Antibody Fv variants against the PpiC domain of SurA

The target was the PpiC domain of the chaperone SurA from Buchnera aphidicola subsp. Schizaphis graminum.

Target sequence: TTEFHIQHCLIRPSVILDDKQAKNSIYYIYNNIKNKKYSFDYAVQKLSHDVYSSHKKGDLGWISTDFFSNDFRNFLTDLRKNEISKPIKSNFGWHIIKLLD

Starting Fv, numbered sequentially along each chain: VH: EVQLVESGGGLVQPGGSLRLSCAASGFTFSNYFMNWVRQAPGKGLEWVGQILIMFHGYTTHYAESVKGRFTISRDDSKNSLYLQMNSLKTEDTAVYYCARNSEGGRSIAYWGQGTTVTVSS VL: DIVMTQTPLSLSVTPGQPASISCKSSQSLVYRGIHFFLNWVLQKPGQSPQRLIYEAFKRSSGVPDRFSGSGSGTDFTLKISRVEAEDVGVYYCMQSLLTSTFGQGTKLEIK

All structures and binding outcomes here were computed rather than measured.

The first step combined VH G104N with VL L98G and ranked far lower than the starting design, which remained the template. VH Gly104 in CDR-H3 had made a backbone hydrogen bond to target Arg12, and VL Leu98 had rested against target Val51 and Tyr52. The variant could not be placed reliably, so crowding by asparagine and loss of the leucine's packing were only possible explanations.

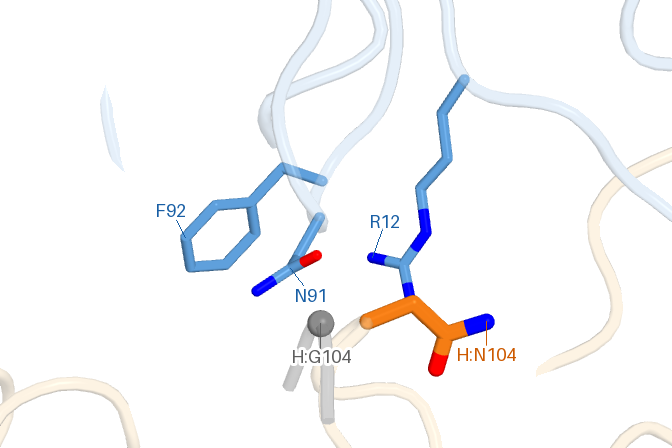
VH G104N is laid onto the template's pose near target Arg12, Asn91 and Phe92, with old side chains gray, new ones orange and target residues blue. In every panel, a dashed line is a polar contact in that particular model; a bond that most other predictions lack is treated as absent in the text.

With VH F55V and VL G33Y in step two, predicted affinity decreased sharply. VH Phe55 in CDR-H2 had sat among target His8, Leu60, Phe68, Phe92 and His95, whereas VL Gly33 had only grazed target Ile16. No dependable pose emerged. Valine was probably too short to fill that largely aromatic pocket, although the added tyrosine may have contributed.

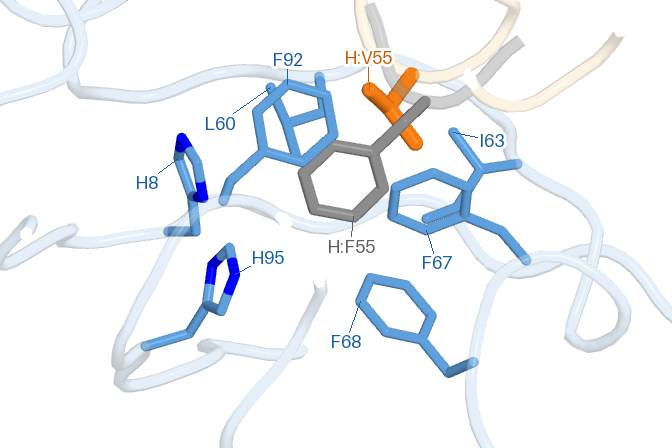
VH F55V is shown with target His8, Leu60, Phe68, Phe92 and His95.

Step three, VH G104Y with VL F57Y, was expected to hurt badly. It put a large ring where the glycine backbone had bonded to target Arg12, and added a hydroxyl to the VL ring lying on target Val15. Bulk at VH 104 seemed the likelier problem, but the modelled complex was too uncertain to tell.

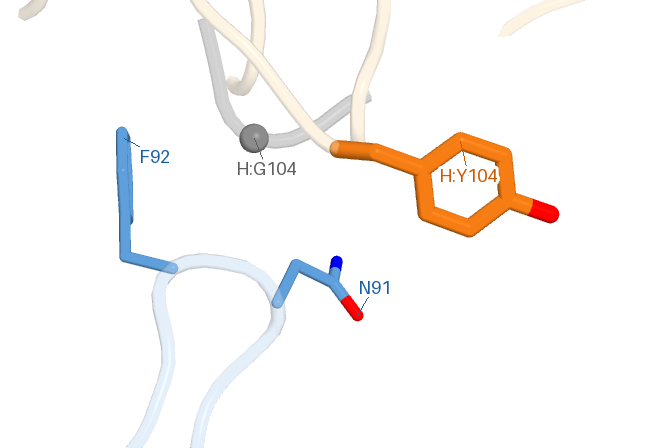
VH G104Y is laid onto the template's pose beside target Asn91 and Phe92.

Step four made the single edit VH E103F, which ranked higher and became the template. The glutamate had touched and hydrogen-bonded to target Asn91. Phenylalanine lay against both Asn91 and Phe92, and its backbone bonded to target Arg12. Elsewhere, VL Arg32 gained contacts with target Val44, Lys46 and Leu47, while a few others lapsed, including the backbone bond from VL Ile34 to target Ser14. The benefit could have come from aromatic packing or from this wider adjustment.

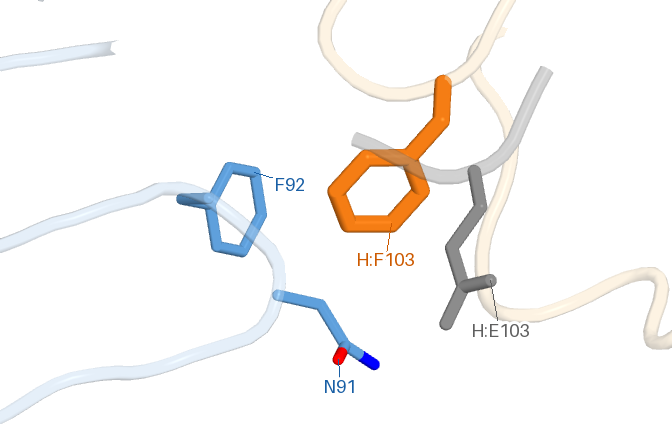
VH E103F is shown with target Asn91 and Phe92.

In step five, VH M54G, the reversion VH F103E and VL I34V together improved predicted binding, and all were carried forward. VH Met54 had contacted target Ser64, whereas glycine only brushed Phe67, and the restored VH Glu103 hardly reached target Arg12 and Asn91. VL Val34 kept the isoleucine's contacts with target Ile16 and Leu17 and recovered the backbone bond to Ser14, while VL His35 and Phe36 settled onto target Ser14 and Val15. A better seating of CDR-L1 may have outweighed the lost VH contacts, but no single edit could be credited.

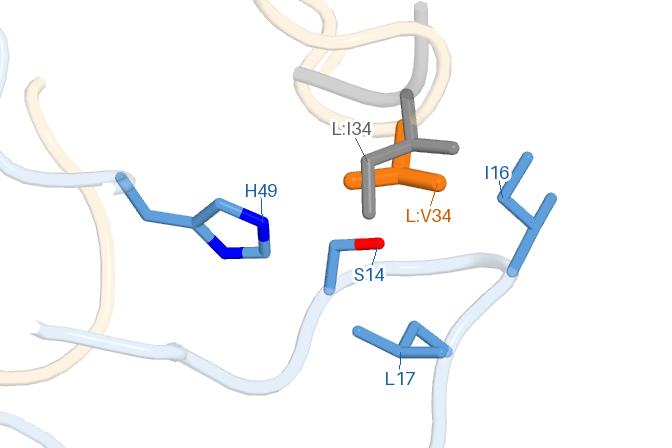
VL I34V is shown with target Ser14, Ile16, Leu17 and His49.

Step six introduced VH Q50L, VH F55V and VL E55Q, and ranked far below the template. VH Gln50 had scarcely met target Tyr52, and VL Glu55 had hydrogen-bonded to the backbone of target Val15. There was no trustworthy pose to inspect, but the edit shared with step two pointed to the loss of the VH Phe55 ring from its pocket.

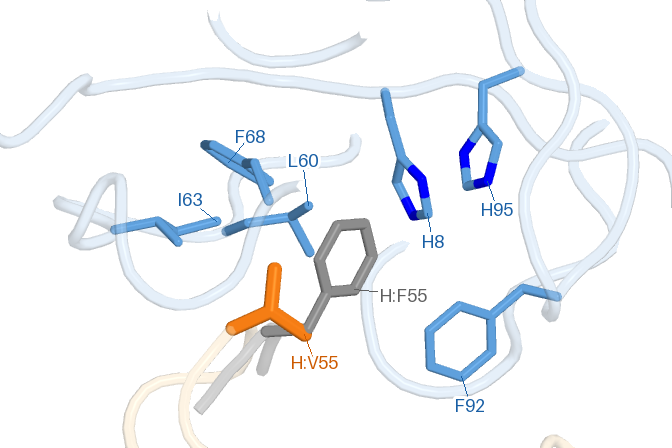
VH F55V is laid onto the template's pose among target His8, Leu60, Phe68 and Phe92.

VH R106N and VL Y31N, in step seven, reduced predicted binding. At VH 106, asparagine replaced a close approach of two positive charges with a hydrogen bond to target Arg12, which looked favorable. VL Tyr31, however, had lain across target His49 and Val51 and bonded to Ser54, and asparagine kept only glancing contact with the first two. Losing the tyrosine plausibly cost more than the charge relief returned, though VH Arg106 had also provided packing.

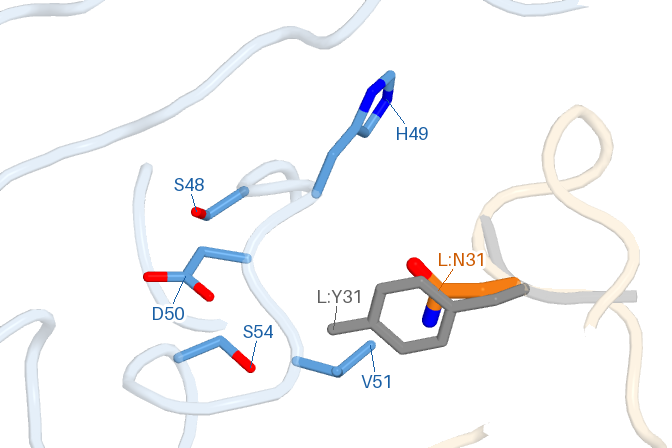
VL Y31N is shown with target His49, Val51 and Ser54.

Step eight paired VH F55R with VL L97A, and predicted affinity decreased greatly. VL Leu97 had been only marginally in touch with target Val51 and Tyr52, so suspicion fell on the arginine, whose charge would be costly to bury beside target Leu60, Phe68 and Phe92. The variant had no reliable placement against which to check this.

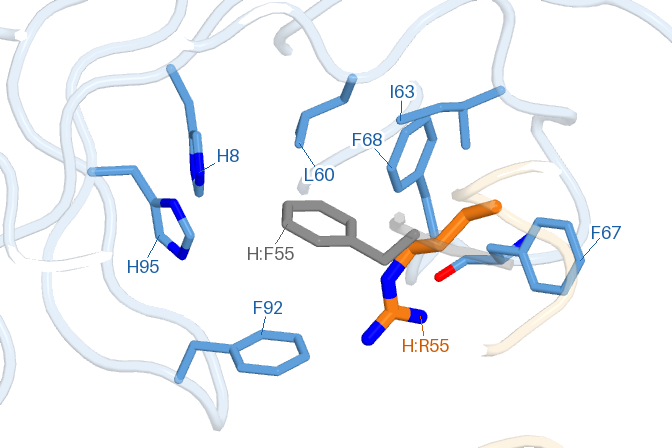
VH F55R is laid onto the template's pose among target His8, Leu60, Phe68 and Phe92.

Step nine changed two CDR-H2 neighbors, VH H56Y and G57R, and ranked far higher, giving a new template. VH Tyr56 preserved the histidine's hydrogen bond to target Asp50 and its packing with Asp50 and Tyr52, and also reached target Leu60 and Phe92. VH Arg57 hydrogen-bonded to the backbone of target Leu60, a residue the glycine had merely skimmed. Together they appeared to extend the interface around the pocket holding VH Phe55, although their shares could not be separated.

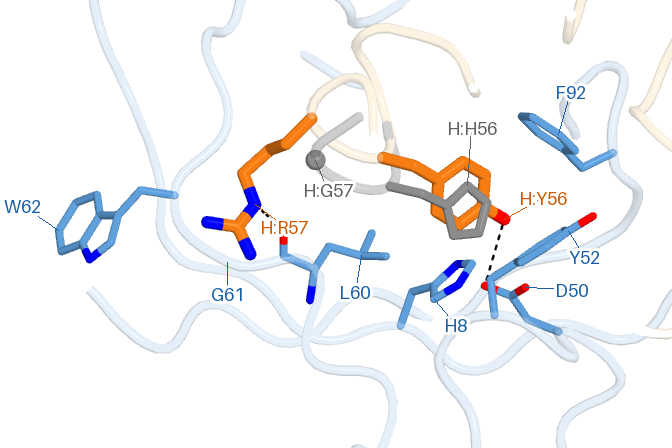
VH H56Y and G57R are shown with target Asp50, Tyr52, Leu60 and Phe92.

Step ten brought VH G54M, VL Y31F and VL R32P, and predicted binding was much reduced. VL Arg32 had hydrogen-bonded to the backbone of target Val44, Gln45, Lys46 and Ser48, at the end of a helix, where exposed carbonyls suit a positive donor. Proline could not do this and would constrain the loop, while phenylalanine lacked the hydroxyl for target Ser54. With no credible pose, these remained inferences, and a cost from the returning methionine was also possible.

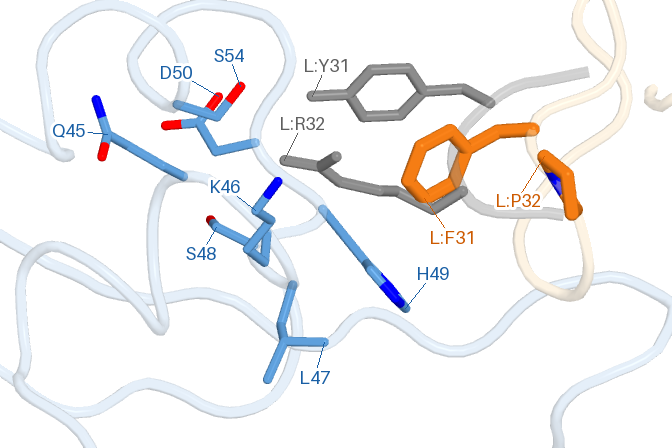
VL R32P and Y31F are laid onto the template's pose near target Gln45, Lys46, Ser48, His49 and Ser54.

The eleventh step, VH F33W, VH Y58V and VL K58E, ranked far lower. VH Trp33 kept target Tyr52 and added Phe92, and VL Glu58 still touched target Val15. But VH Val58 lost the tyrosine's contact with target Phe67, VH Phe55 traded target His8 for Ser90 and His95, and VH Arg57 lost its bond to target Leu60. Disturbance of CDR-H2 may have outweighed the added contacts.

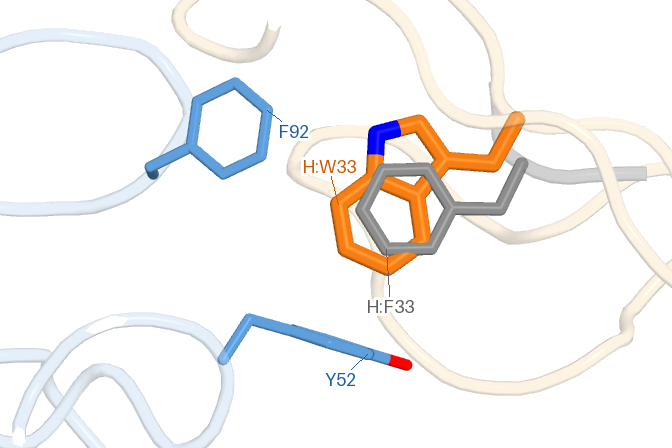
VH F33W is shown with target Tyr52 and Phe92.

In step twelve, VH Q50V, VH L52I and VL G33Y were expected to hurt severely. VH Val50 gave up a faint contact with target Tyr52, VH Ile52 met that ring as leucine had, and VL Tyr33 only grazed target Ile16, like the glycine before it. The bond from VH Arg57 to target Leu60 disappeared again, but the contacts did not fully explain so large a drop.

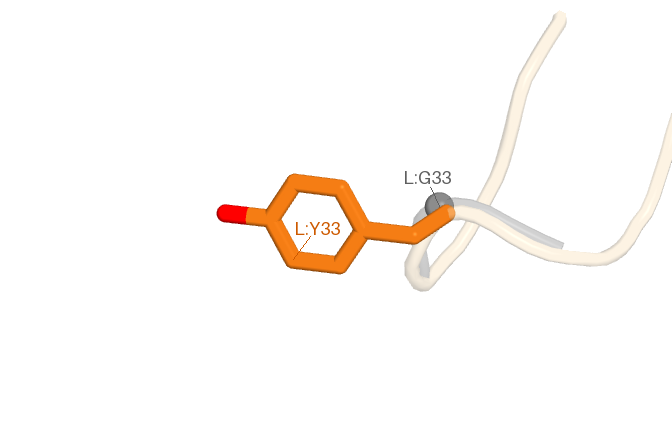
VL G33Y is shown with no target residue close enough to be drawn.

Step thirteen made VL E55L, K58F and L97M, and predicted affinity decreased. VL Leu55 could not maintain the glutamate's hydrogen bond to the backbone of target Val15. VL Phe58 stayed on Val15, and VL Met97 had a looser contact with target Val51 than leucine had. VH Arg57 also switched its bond from the backbone of target Leu60 to that of Trp62. Any of these shifts could have contributed.

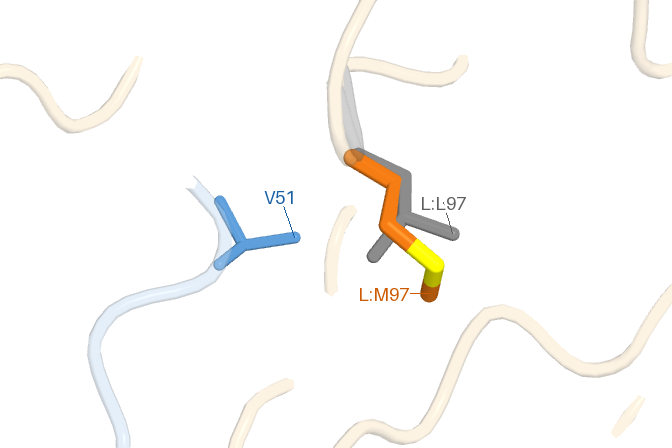
VL L97M is shown with target Val51.

With VH L52I and VL Y31N, step fourteen ranked far below the template. The Fv adopted a different pose, in which VH Ile52 had no stable target contact and VL Asn31 bonded to the backbone of target Glu3, in place of the tyrosine's partners His49, Val51 and Ser54. Each edit had appeared earlier without such a move, so weakening both sites around the same target loop may have unsettled the original pose.

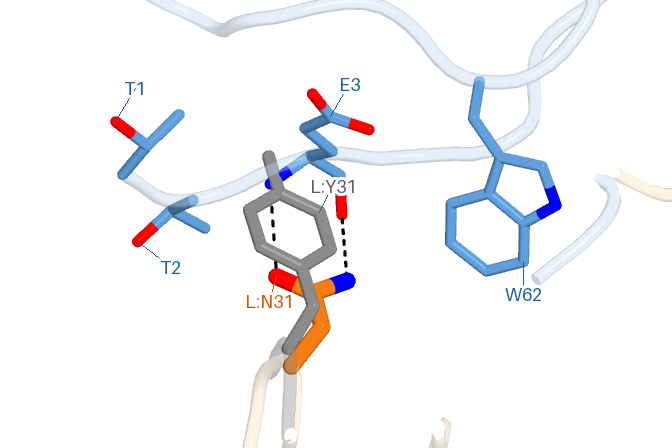
VL Y31N is shown near target Thr1, Thr2, Glu3 and Trp62, with the template laid onto the new pose.

Step fifteen combined VH G104S, VL K58L and VL L98H; predicted binding was essentially unchanged, and the template was kept. VH Ser104 retained the backbone bond to target Arg12, suggesting room for a small side chain. VL Leu58 touched target Val15 as lysine had, and VL His98 contacted target Val51 instead of Tyr52. The hydrogen bond to target Ser54 passed from VL Tyr31 to VL Arg32.

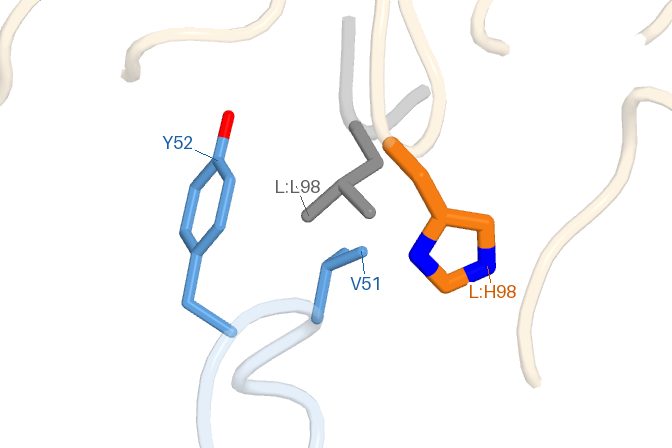
VL L98H is shown with target Val51 and Tyr52.

The best design was the template from step nine, carrying VH M54G, H56Y and G57R and VL I34V. It ranked far higher than the start, and its interface was predicted with confidence.

Final Fv: VH: EVQLVESGGGLVQPGGSLRLSCAASGFTFSNYFMNWVRQAPGKGLEWVGQILIGFYRYTTHYAESVKGRFTISRDDSKNSLYLQMNSLKTEDTAVYYCARNSEGGRSIAYWGQGTTVTVSS VL: DIVMTQTPLSLSVTPGQPASISCKSSQSLVYRGVHFFLNWVLQKPGQSPQRLIYEAFKRSSGVPDRFSGSGSGTDFTLKISRVEAEDVGVYYCMQSLLTSTFGQGTKLEIK

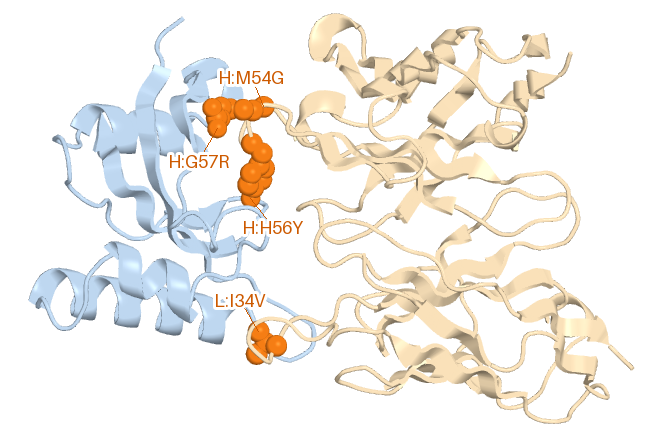
The final complex is shown with the target pale blue, the binder pale orange and the side chains that differ from the start as orange spheres.

Overall, the predictions favored an interface carried by CDR-H2 and CDR-L1. In VH, that meant phenylalanine at 55 for the pocket around target His8, Leu60 and Phe68, tyrosine at 56 to join a bond to target Asp50 with hydrophobic packing, arginine at 57 for the target Leu60 backbone, and a ring at 58 against target Phe67. In VL, it meant tyrosine at 31 over target His49 and Val51, arginine at 32 for the helix end, a compact hydrophobic residue at 34 by target Ile16 and Leu17, and glutamate at 55 for the target Val15 backbone.

Because most edits came in groups, the cautions were less certain for individual positions. The predictions favored keeping VH 104 as small as glycine or serine, avoiding short or charged side chains at VH 55, leaving VL Tyr31, Arg32 and Gly33 intact, and avoiding changes that drew VH Arg57 off target Leu60.